# Reshaping a nanobody loop against a CobW C-terminal domain-containing protein

A surface that mixes charged side chains, greasy ones and exposed backbone poses a chemical problem: a binder must cover the nonpolar parts while replacing the water it strips from the polar ones. The target here, a CobW C-terminal domain-containing protein from Candidatus Uhrbacteria, presented such a surface across helix, strand and loop. Every structure and outcome below was computed, and none has been tested at the bench.

Target sequence: MFTNQDLTFFGRRLRILLFGLTVTKYHENFLENQVTFTVIGQVFLEDKLLNKICRLCEAASVSLTPFGNSAIVIVRGVNFPFWQ

Starting nanobody: QVQLVESGGGVVQPGRSLRLSCAASGSLSRFNTIGWYRQAPGKQRELVASIDVSSGTTNYADSVKGRFTISRDNSKNTMYLQMNSLKPEDTAVYYCYAERLREKNPGSTISIEYWGQGTQVTVSS

Co-folded model of the target and the binder:
Amino acid sequence: MFTNQDLTFFGRRLRILLFGLTVTKYHENFLENQVTFTVIGQVFLEDKLLNKICRLCEAASVSLTPFGNSAIVIVRGVNFPFWQ
Amino acid sequence: QVQLVESGGGVVQPGRSLRLSCAASGSLSRFNTIGWYRQAPGKQRELVASIDVSSGTTNYADSVKGRFTISRDNSKNTMYLQMNSLKPEDTAVYYCYAERLREKNPGSTISIEYWGQGTQVTVSS
Repeated sequence: MFTNQDLTFFGRRLRILLFGLTVTKYHENFLENQVTFTVIGQVFLEDKLLNKICRLCEAASVSLTPFGNSAIVIVRGVNFPFWQ
Repeated sequence: QVQLVESGGGVVQPGRSLRLSCAASGSLSRFNTIGWYRQAPGKQRELVASIDVSSGTTNYADSVKGRFTISRDNSKNTMYLQMNSLKPEDTAVYYCYAERLREKNPGSTISIEYWGQGTQVTVSS
């Protein structure tokens, strides 16, 4: 579930890709070229999904860190599109 | 799916030894790099030791060189960190780490990084 940030550069597309997962703390950091979020109730995600997340964000890397019964996902080297 | 689980952490006196283990849910041979990081309170996570899987080359942080030894047992899909002559400054949460490189486009790669949940090592008198 995404917040009011579904209107961000990648939020709507990631919402579709992450269908069925409970997503919290979604954030796009333009200064650090990062996207971060937490998937509740899963301590790992499939390689195929992580690869798709990274490709969708046009990023250099994706990391998965378990945290309790959840996973923290950090996408780095994100190429944010600019309108105009 | 990849899962990394650390064990072997604890509280020890300075000068003592600990051995950390990291069990992987699949073959270690499919990664490009495996290793250990640590994070002390108030500090950034830092590399402790790594193995380049294809060459077997090991790397160590200067602060642990000569005291720590990284190793692996591919038949058990497990890597280890032998920590000798422990000092209070070695106190940290230790994380096992694996990296897999995937082709993004011709001539470029994506890094997929997997982390364990961490095991606490405390060295105190």

Numbering runs sequentially along each chain and follows no antibody scheme. Residues numbered 100 and above belong to the nanobody, and lower numbers to the target unless stated otherwise. Each candidate carried swaps in the nanobody's CDR3 loop and was compared with the baseline, the best design up to that point. The first baseline was the starting nanobody, which could not be placed reliably on the target.

## Isoleucine in place of Thr109, aspartate in place of Glu113

Predicted binding was weaker. One swap removed a hydroxyl and the other shortened an acidic side chain, but neither design settled into a dependable position, so no contact could explain the decline.

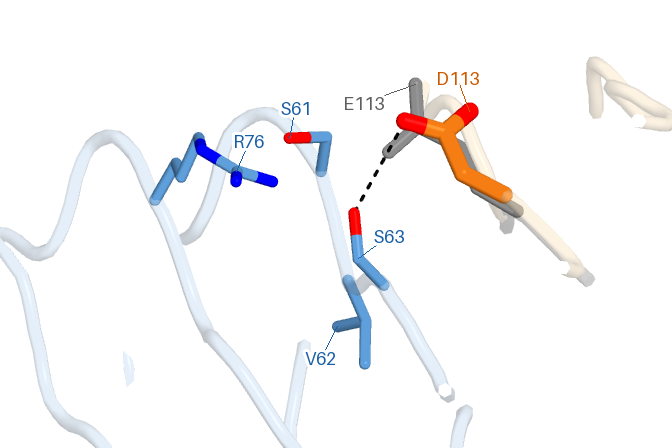
Aspartate in place of Glu113 near Ser61, Val62, Ser63 and Arg76, with the old side chain gray, the new one orange and target residues blue. Dashes in these pictures mark polar contacts in a single prediction; the description keeps to bonds found in a majority of the models.

## Lysine in place of Tyr114

Predicted affinity was essentially unchanged. Lys114 formed a salt bridge with Asp47 on the target's helix, but this pairing of opposite charges brought no clear gain, and the starting design remained the baseline.

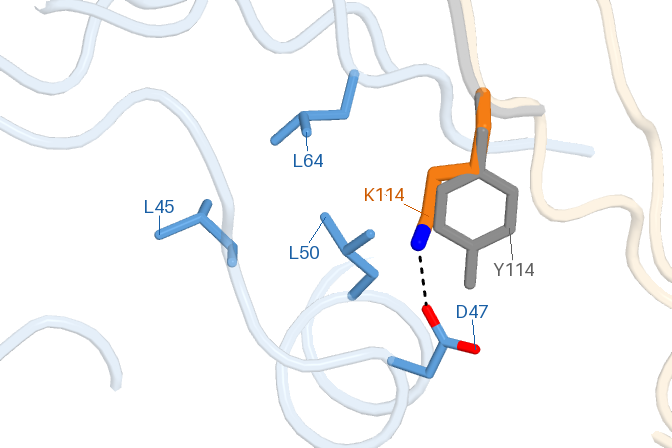
Lysine in place of Tyr114, with the target's Leu45, Asp47, Leu50 and Leu64.

## Arginine in place of Ser111, methionine in place of Glu113

This candidate underperformed in silico. Together the swaps made the loop more positive, yet its placement stayed uncertain. With no reliable contacts to compare, the cause was unclear, and both were dropped.

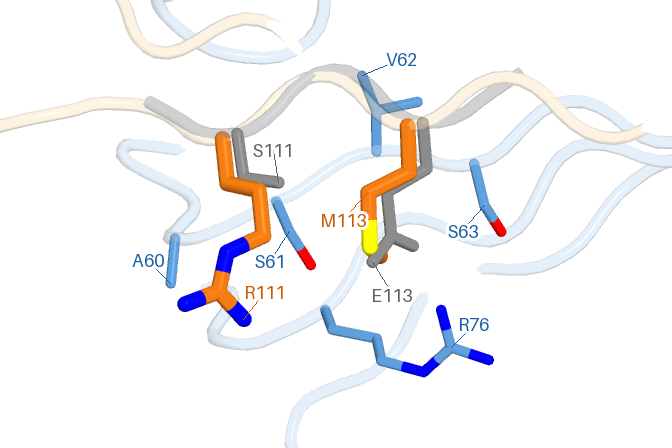
Arginine in place of Ser111 and methionine in place of Glu113, beside target residues Ala60 to Ser63 and Arg76.

## Threonine in place of Ser111, arginine in place of Tyr114

Predicted affinity rose sharply, and the candidate became the baseline. A defined interface appeared, with the backbone of Thr111 hydrogen-bonded to that of the target's Ala60 and Val62, as between neighboring strands of a sheet. Arg114 formed a salt bridge with Asp47 and a hydrogen bond to the backbone of Leu45.

Threonine favors extended backbone, and arginine's broad guanidinium group can serve several acceptors at once. Either property could have helped, since the swaps arrived together.

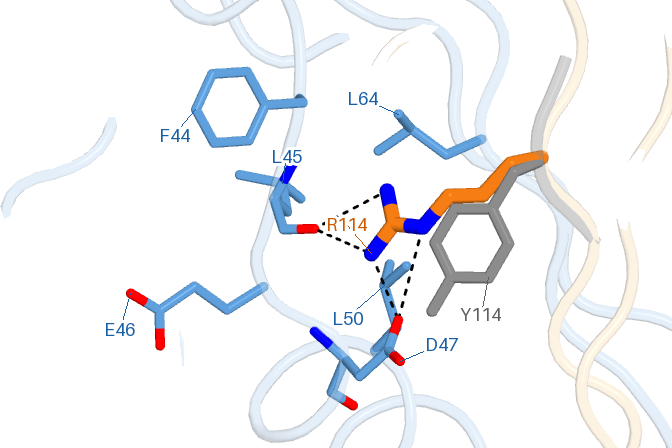
Arginine in place of Tyr114, with target residues Phe44 to Asp47, Leu50 and Leu64.

## Aspartate in place of Lys104, lysine in place of Arg114

The predicted effect was strongly negative. In the baseline, the backbone of Lys104 bonded to the target's Arg55 while Arg114 held Leu45 and Asp47; the candidate had no dependable placement at all. The charge reversal, the loss of the guanidinium or both may have been responsible.

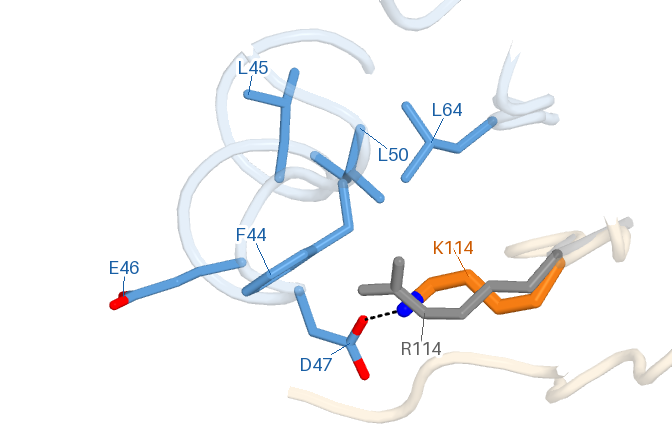
Lysine in place of Arg114, near the target's Phe44, Leu45, Glu46 and Asp47.

## Proline in place of Glu103, arginine in place of Lys104

Predicted binding was stronger, and both swaps were carried forward. Glu103 had only grazed the target's Arg55, whereas Pro103 hydrogen-bonded to it through the backbone. Arg104 retained lysine's backbone bond to Arg55 and also reached the backbone of Ala59. Proline may have steadied the loop while arginine extended its grip, though their shares could not be separated.

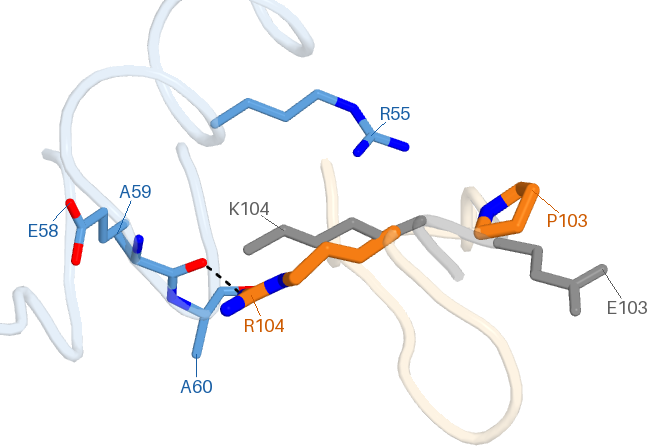
Proline in place of Glu103 and arginine in place of Lys104, with the target's Arg55, Glu58, Ala59 and Ala60.

## Leucine in place of Arg104, valine in place of Thr111

Predicted affinity fell steeply. Leu104 rested against the target's Arg55 but made neither of arginine's bonds to Arg55 and Ala59. Pro103 and Ile110 also lost their hold on Arg55. Val111 preserved the strand pairing and the contact with Ser61, so the missing polar group at 104 was the likelier cause.

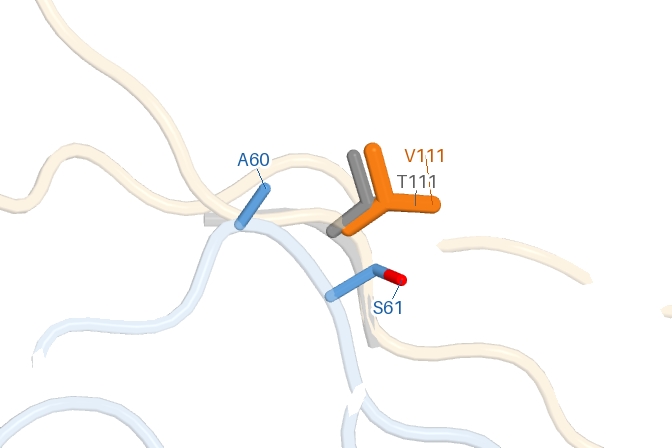
Valine in place of Thr111, next to the target's Ala60 and Ser61.

## Phenylalanine in place of Ile110, lysine in place of Arg114

These swaps were expected to hurt. Phe110 spread beyond isoleucine's partners, the target's Cys54 and Arg55, to Asn51 and Ala60, while Ile112 lost touch with Asn51. Lys114 kept the Asp47 salt bridge but missed the Leu45 backbone. The ring may have crowded its neighbor, or its wider contact may have failed to offset the lost bond.

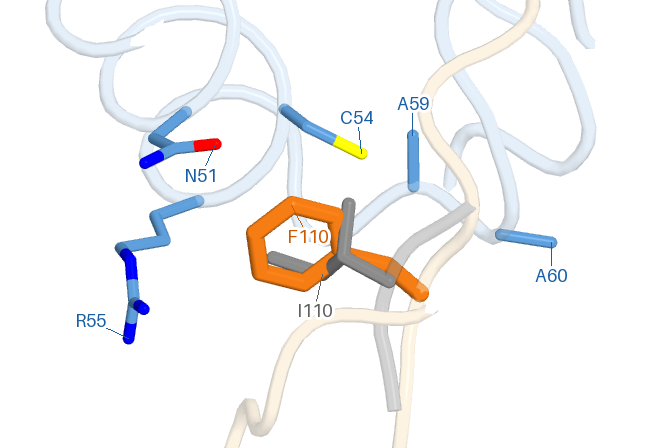
Phenylalanine in place of Ile110, among the target's Asn51, Cys54, Arg55, Ala59 and Ala60.

## Tyrosine in place of Arg102

This candidate outperformed the baseline in silico and replaced it. Arg102 had merely brushed the target's Asp47 and Asn51, whereas Tyr102 lay against Asp47 and hydrogen-bonded to it. The gain came even though Arg100 lost its salt bridge to that aspartate. A rigid ring bearing a hydroxyl apparently suited this spot better than another flexible positive side chain.

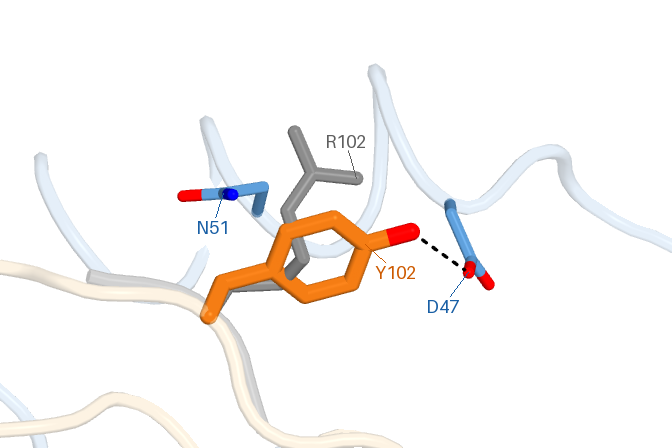
Tyrosine in place of Arg102, with the target's Asp47 and Asn51.

## Alanine in place of Thr111, tyrosine in place of Arg114

Predicted binding was much weaker. Ala111 made the same contacts as threonine, which directed suspicion to position 114. Tyr114 hydrogen-bonded to the target's Asp47 and leaned on Leu50 and Leu64, but gave up arginine's salt bridge, its bond to Leu45 and its contact with Phe44. Arg100 regained its bridge to Asp47 without rescuing the candidate.

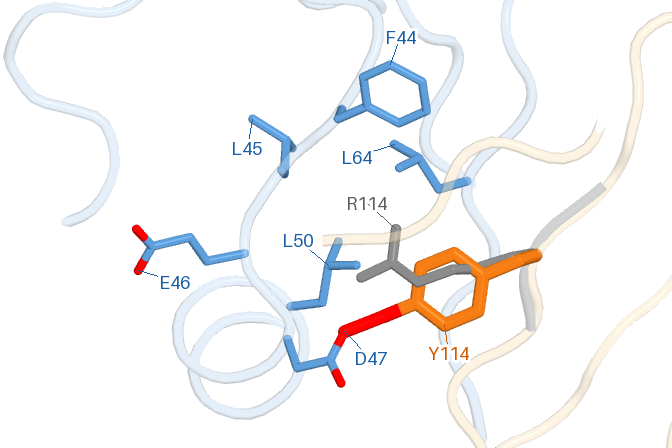
Tyrosine in place of Arg114, with the target's Phe44, Leu45, Asp47, Leu50 and Leu64.

## Tyrosine in place of Arg104, phenylalanine in place of Thr109

The candidate underperformed in silico. Tyr104 settled against the target's Arg55 but lacked arginine's hydrogen bond to the Ala59 backbone. Phe109, like threonine, scarcely reached Ala60. As with leucine at 104, surface contact seemed a poor exchange for the polar link.

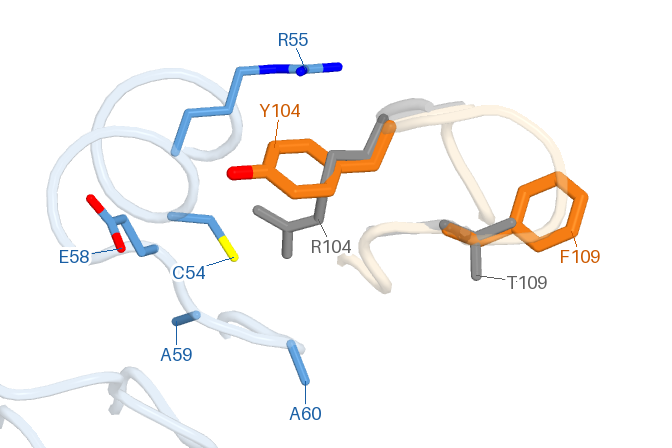
Tyrosine in place of Arg104 and phenylalanine in place of Thr109, near the target's Cys54, Arg55, Ala59 and Ala60.

## Valine in place of Ile110, tyrosine in place of Arg114

Predicted affinity dropped a long way. Valine, a carbon shorter than isoleucine, still met the target's Cys54 but no longer Arg55. Tyr114 again traded arginine's contacts for a hydrogen bond to Asp47 and contact with Leu50. Arg100 bridged to Asp47 and Ile112 reached Val62, but these gains evidently fell short of compensating.

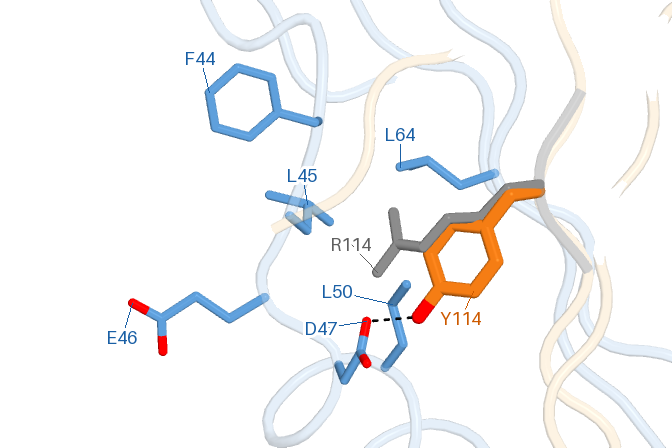
Tyrosine in place of Arg114, beside target residues Phe44 to Asp47, Leu50 and Leu64.

## Leucine in place of Pro103, valine in place of Ile110

The predicted effect was negative. Leu103 kept the backbone bond to the target's Arg55, so that bond did not require proline. Val110 once more lost contact with Arg55. Thinner packing against the helix was a plausible cause, although a looser loop without proline could also have contributed.

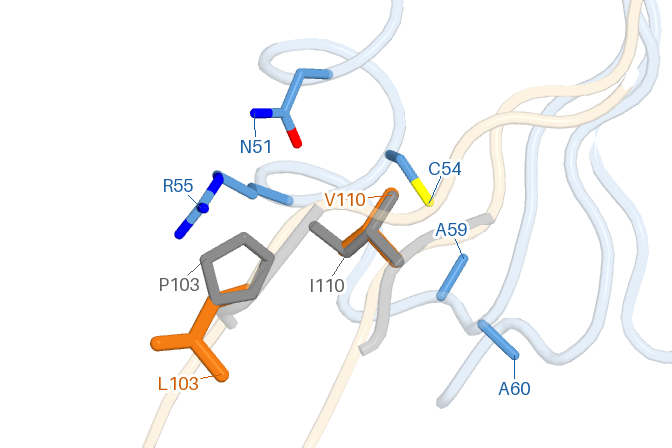
Leucine in place of Pro103 and valine in place of Ile110, with the target's Asn51, Cys54, Arg55, Ala59 and Ala60.

## Glutamine in place of Arg104, aspartate in place of Glu113

This pair was expected to hurt badly. Gln104 lost the bond to the target's Ala59 and only skimmed Arg55. Asp113 kept the backbone pairing with Val62 and Leu64 and added a hydrogen bond to the Ser63 it already touched, while Ile112 gained contact with Val62. The visible loss lay at 104, but the shorter acid could not be cleared: it had also featured in an earlier decline.

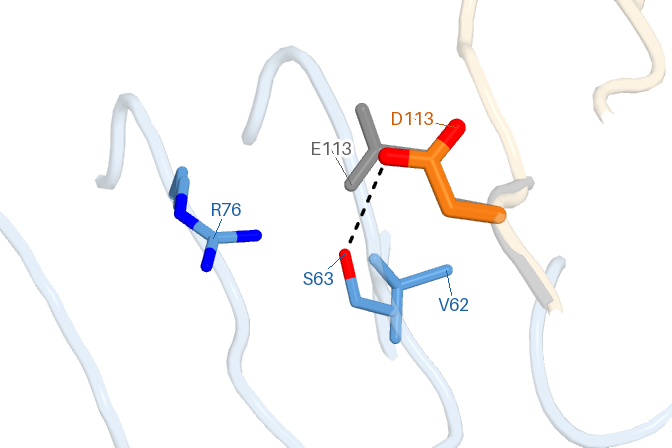
Aspartate in place of Glu113, with the target's Val62, Ser63 and Arg76.

## Tyrosine in place of Gly107, serine in place of Thr109, alanine in place of Thr111

Predicted affinity rose, and the candidate became the baseline. The contacts did not explain why. Position 107 had no lasting target partner before or after, Ser109 remained at the fringe of Ala60, and Ala111 kept the pairing with Ala60 and Val62 and the contact with Ser61. Alanine's presence here did support the inference that Tyr114 had driven the earlier loss when those swaps were combined.

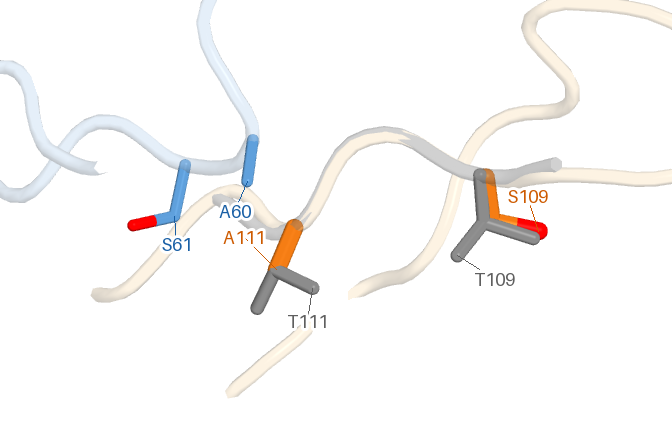
Serine in place of Thr109 and alanine in place of Thr111, by the target's Ala60 and Ser61.

## Aspartate in place of Ile110, arginine in place of Ile112

Predicted binding was far weaker, and the nanobody could no longer be placed reliably. Ile110 had covered the target's Cys54 and Arg55, and Ile112 had covered Asp47, Leu50 and Asn51. Charges at these positions probably removed hydrophobic packing against the helix and were costly to strip of water, despite the opposite charges nearby.

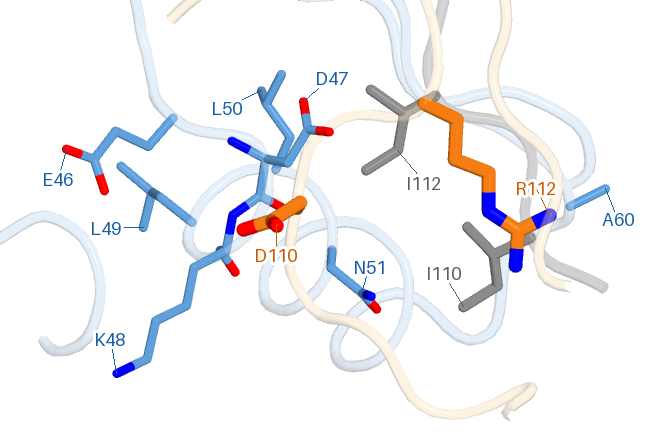
Aspartate in place of Ile110 and arginine in place of Ile112, laid onto the baseline's pose near target residues Glu46 to Asn51 and Ala60.

## Histidine in place of Arg114

Predicted affinity fell sharply. His114 hydrogen-bonded to the target's Asp47, but both the salt bridge and the bond to the Leu45 backbone disappeared, and a new contact between Tyr102 and Asn51 did not make up the difference. This lone swap isolated the value of arginine, probably because histidine is shorter and mostly uncharged at neutral pH.

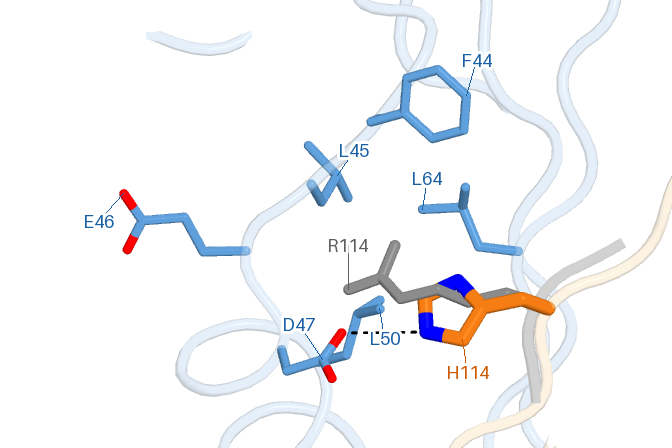
Histidine in place of Arg114, with target residues Phe44 to Asp47, Leu50 and Leu64.

## The resulting design

The best design carried Tyr102, Pro103, Arg104, Tyr107, Ser109, Ala111 and Arg114. Its modelled interface was well defined, and its predicted binding was far stronger than that of the starting nanobody.

Final sequence: QVQLVESGGGVVQPGRSLRLSCAASGSLSRFNTIGWYRQAPGKQRELVASIDVSSGTTNYADSVKGRFTISRDNSKNTMYLQMNSLKPEDTAVYYCYAERLYPRNPYSSIAIERWGQGTQVTVSS

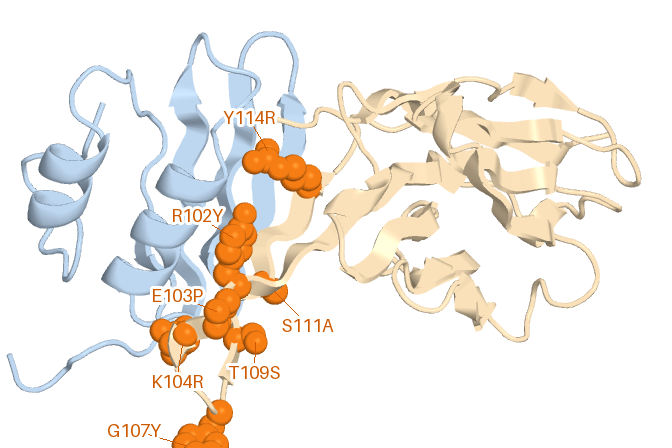
The whole final complex, with the target pale blue, the nanobody pale orange and the side chains that differ from the start as orange spheres.

## What this target wants from a binder

The predictions favored a binder that paired with the target's strand from Ala60 to Leu64, through the backbones of Ala111, Glu113 and the framework residue Trp115. Position 111 kept that pairing with alanine, threonine or valine, and Glu113 added a salt bridge to Arg76. Between them, Ile110 and Ile112 supplied aliphatic packing against the helix. At the margins, the nanobody's Gln1 and Gln3 met Phe44, while Trp115 and Gln117 met Thr65 and Pro66.

The clearest side-chain preference was for arginine at 114, spanning Asp47 and the Leu45 backbone. Tyrosine at 102 was favored on its own as a further partner for Asp47. Proline at 103 and arginine at 104 were favored as a pair, engaging Arg55 and the Ala59 backbone.

The predictions argued against replacing Arg114, and every candidate that gave up Arg104, resized Ile110, shortened Glu113 or put charges at 110 and 112 also fared worse, although those swaps always had companions. Extra surface contact was not expected to repay the loss of an arginine's hydrogen bond to the target's backbone.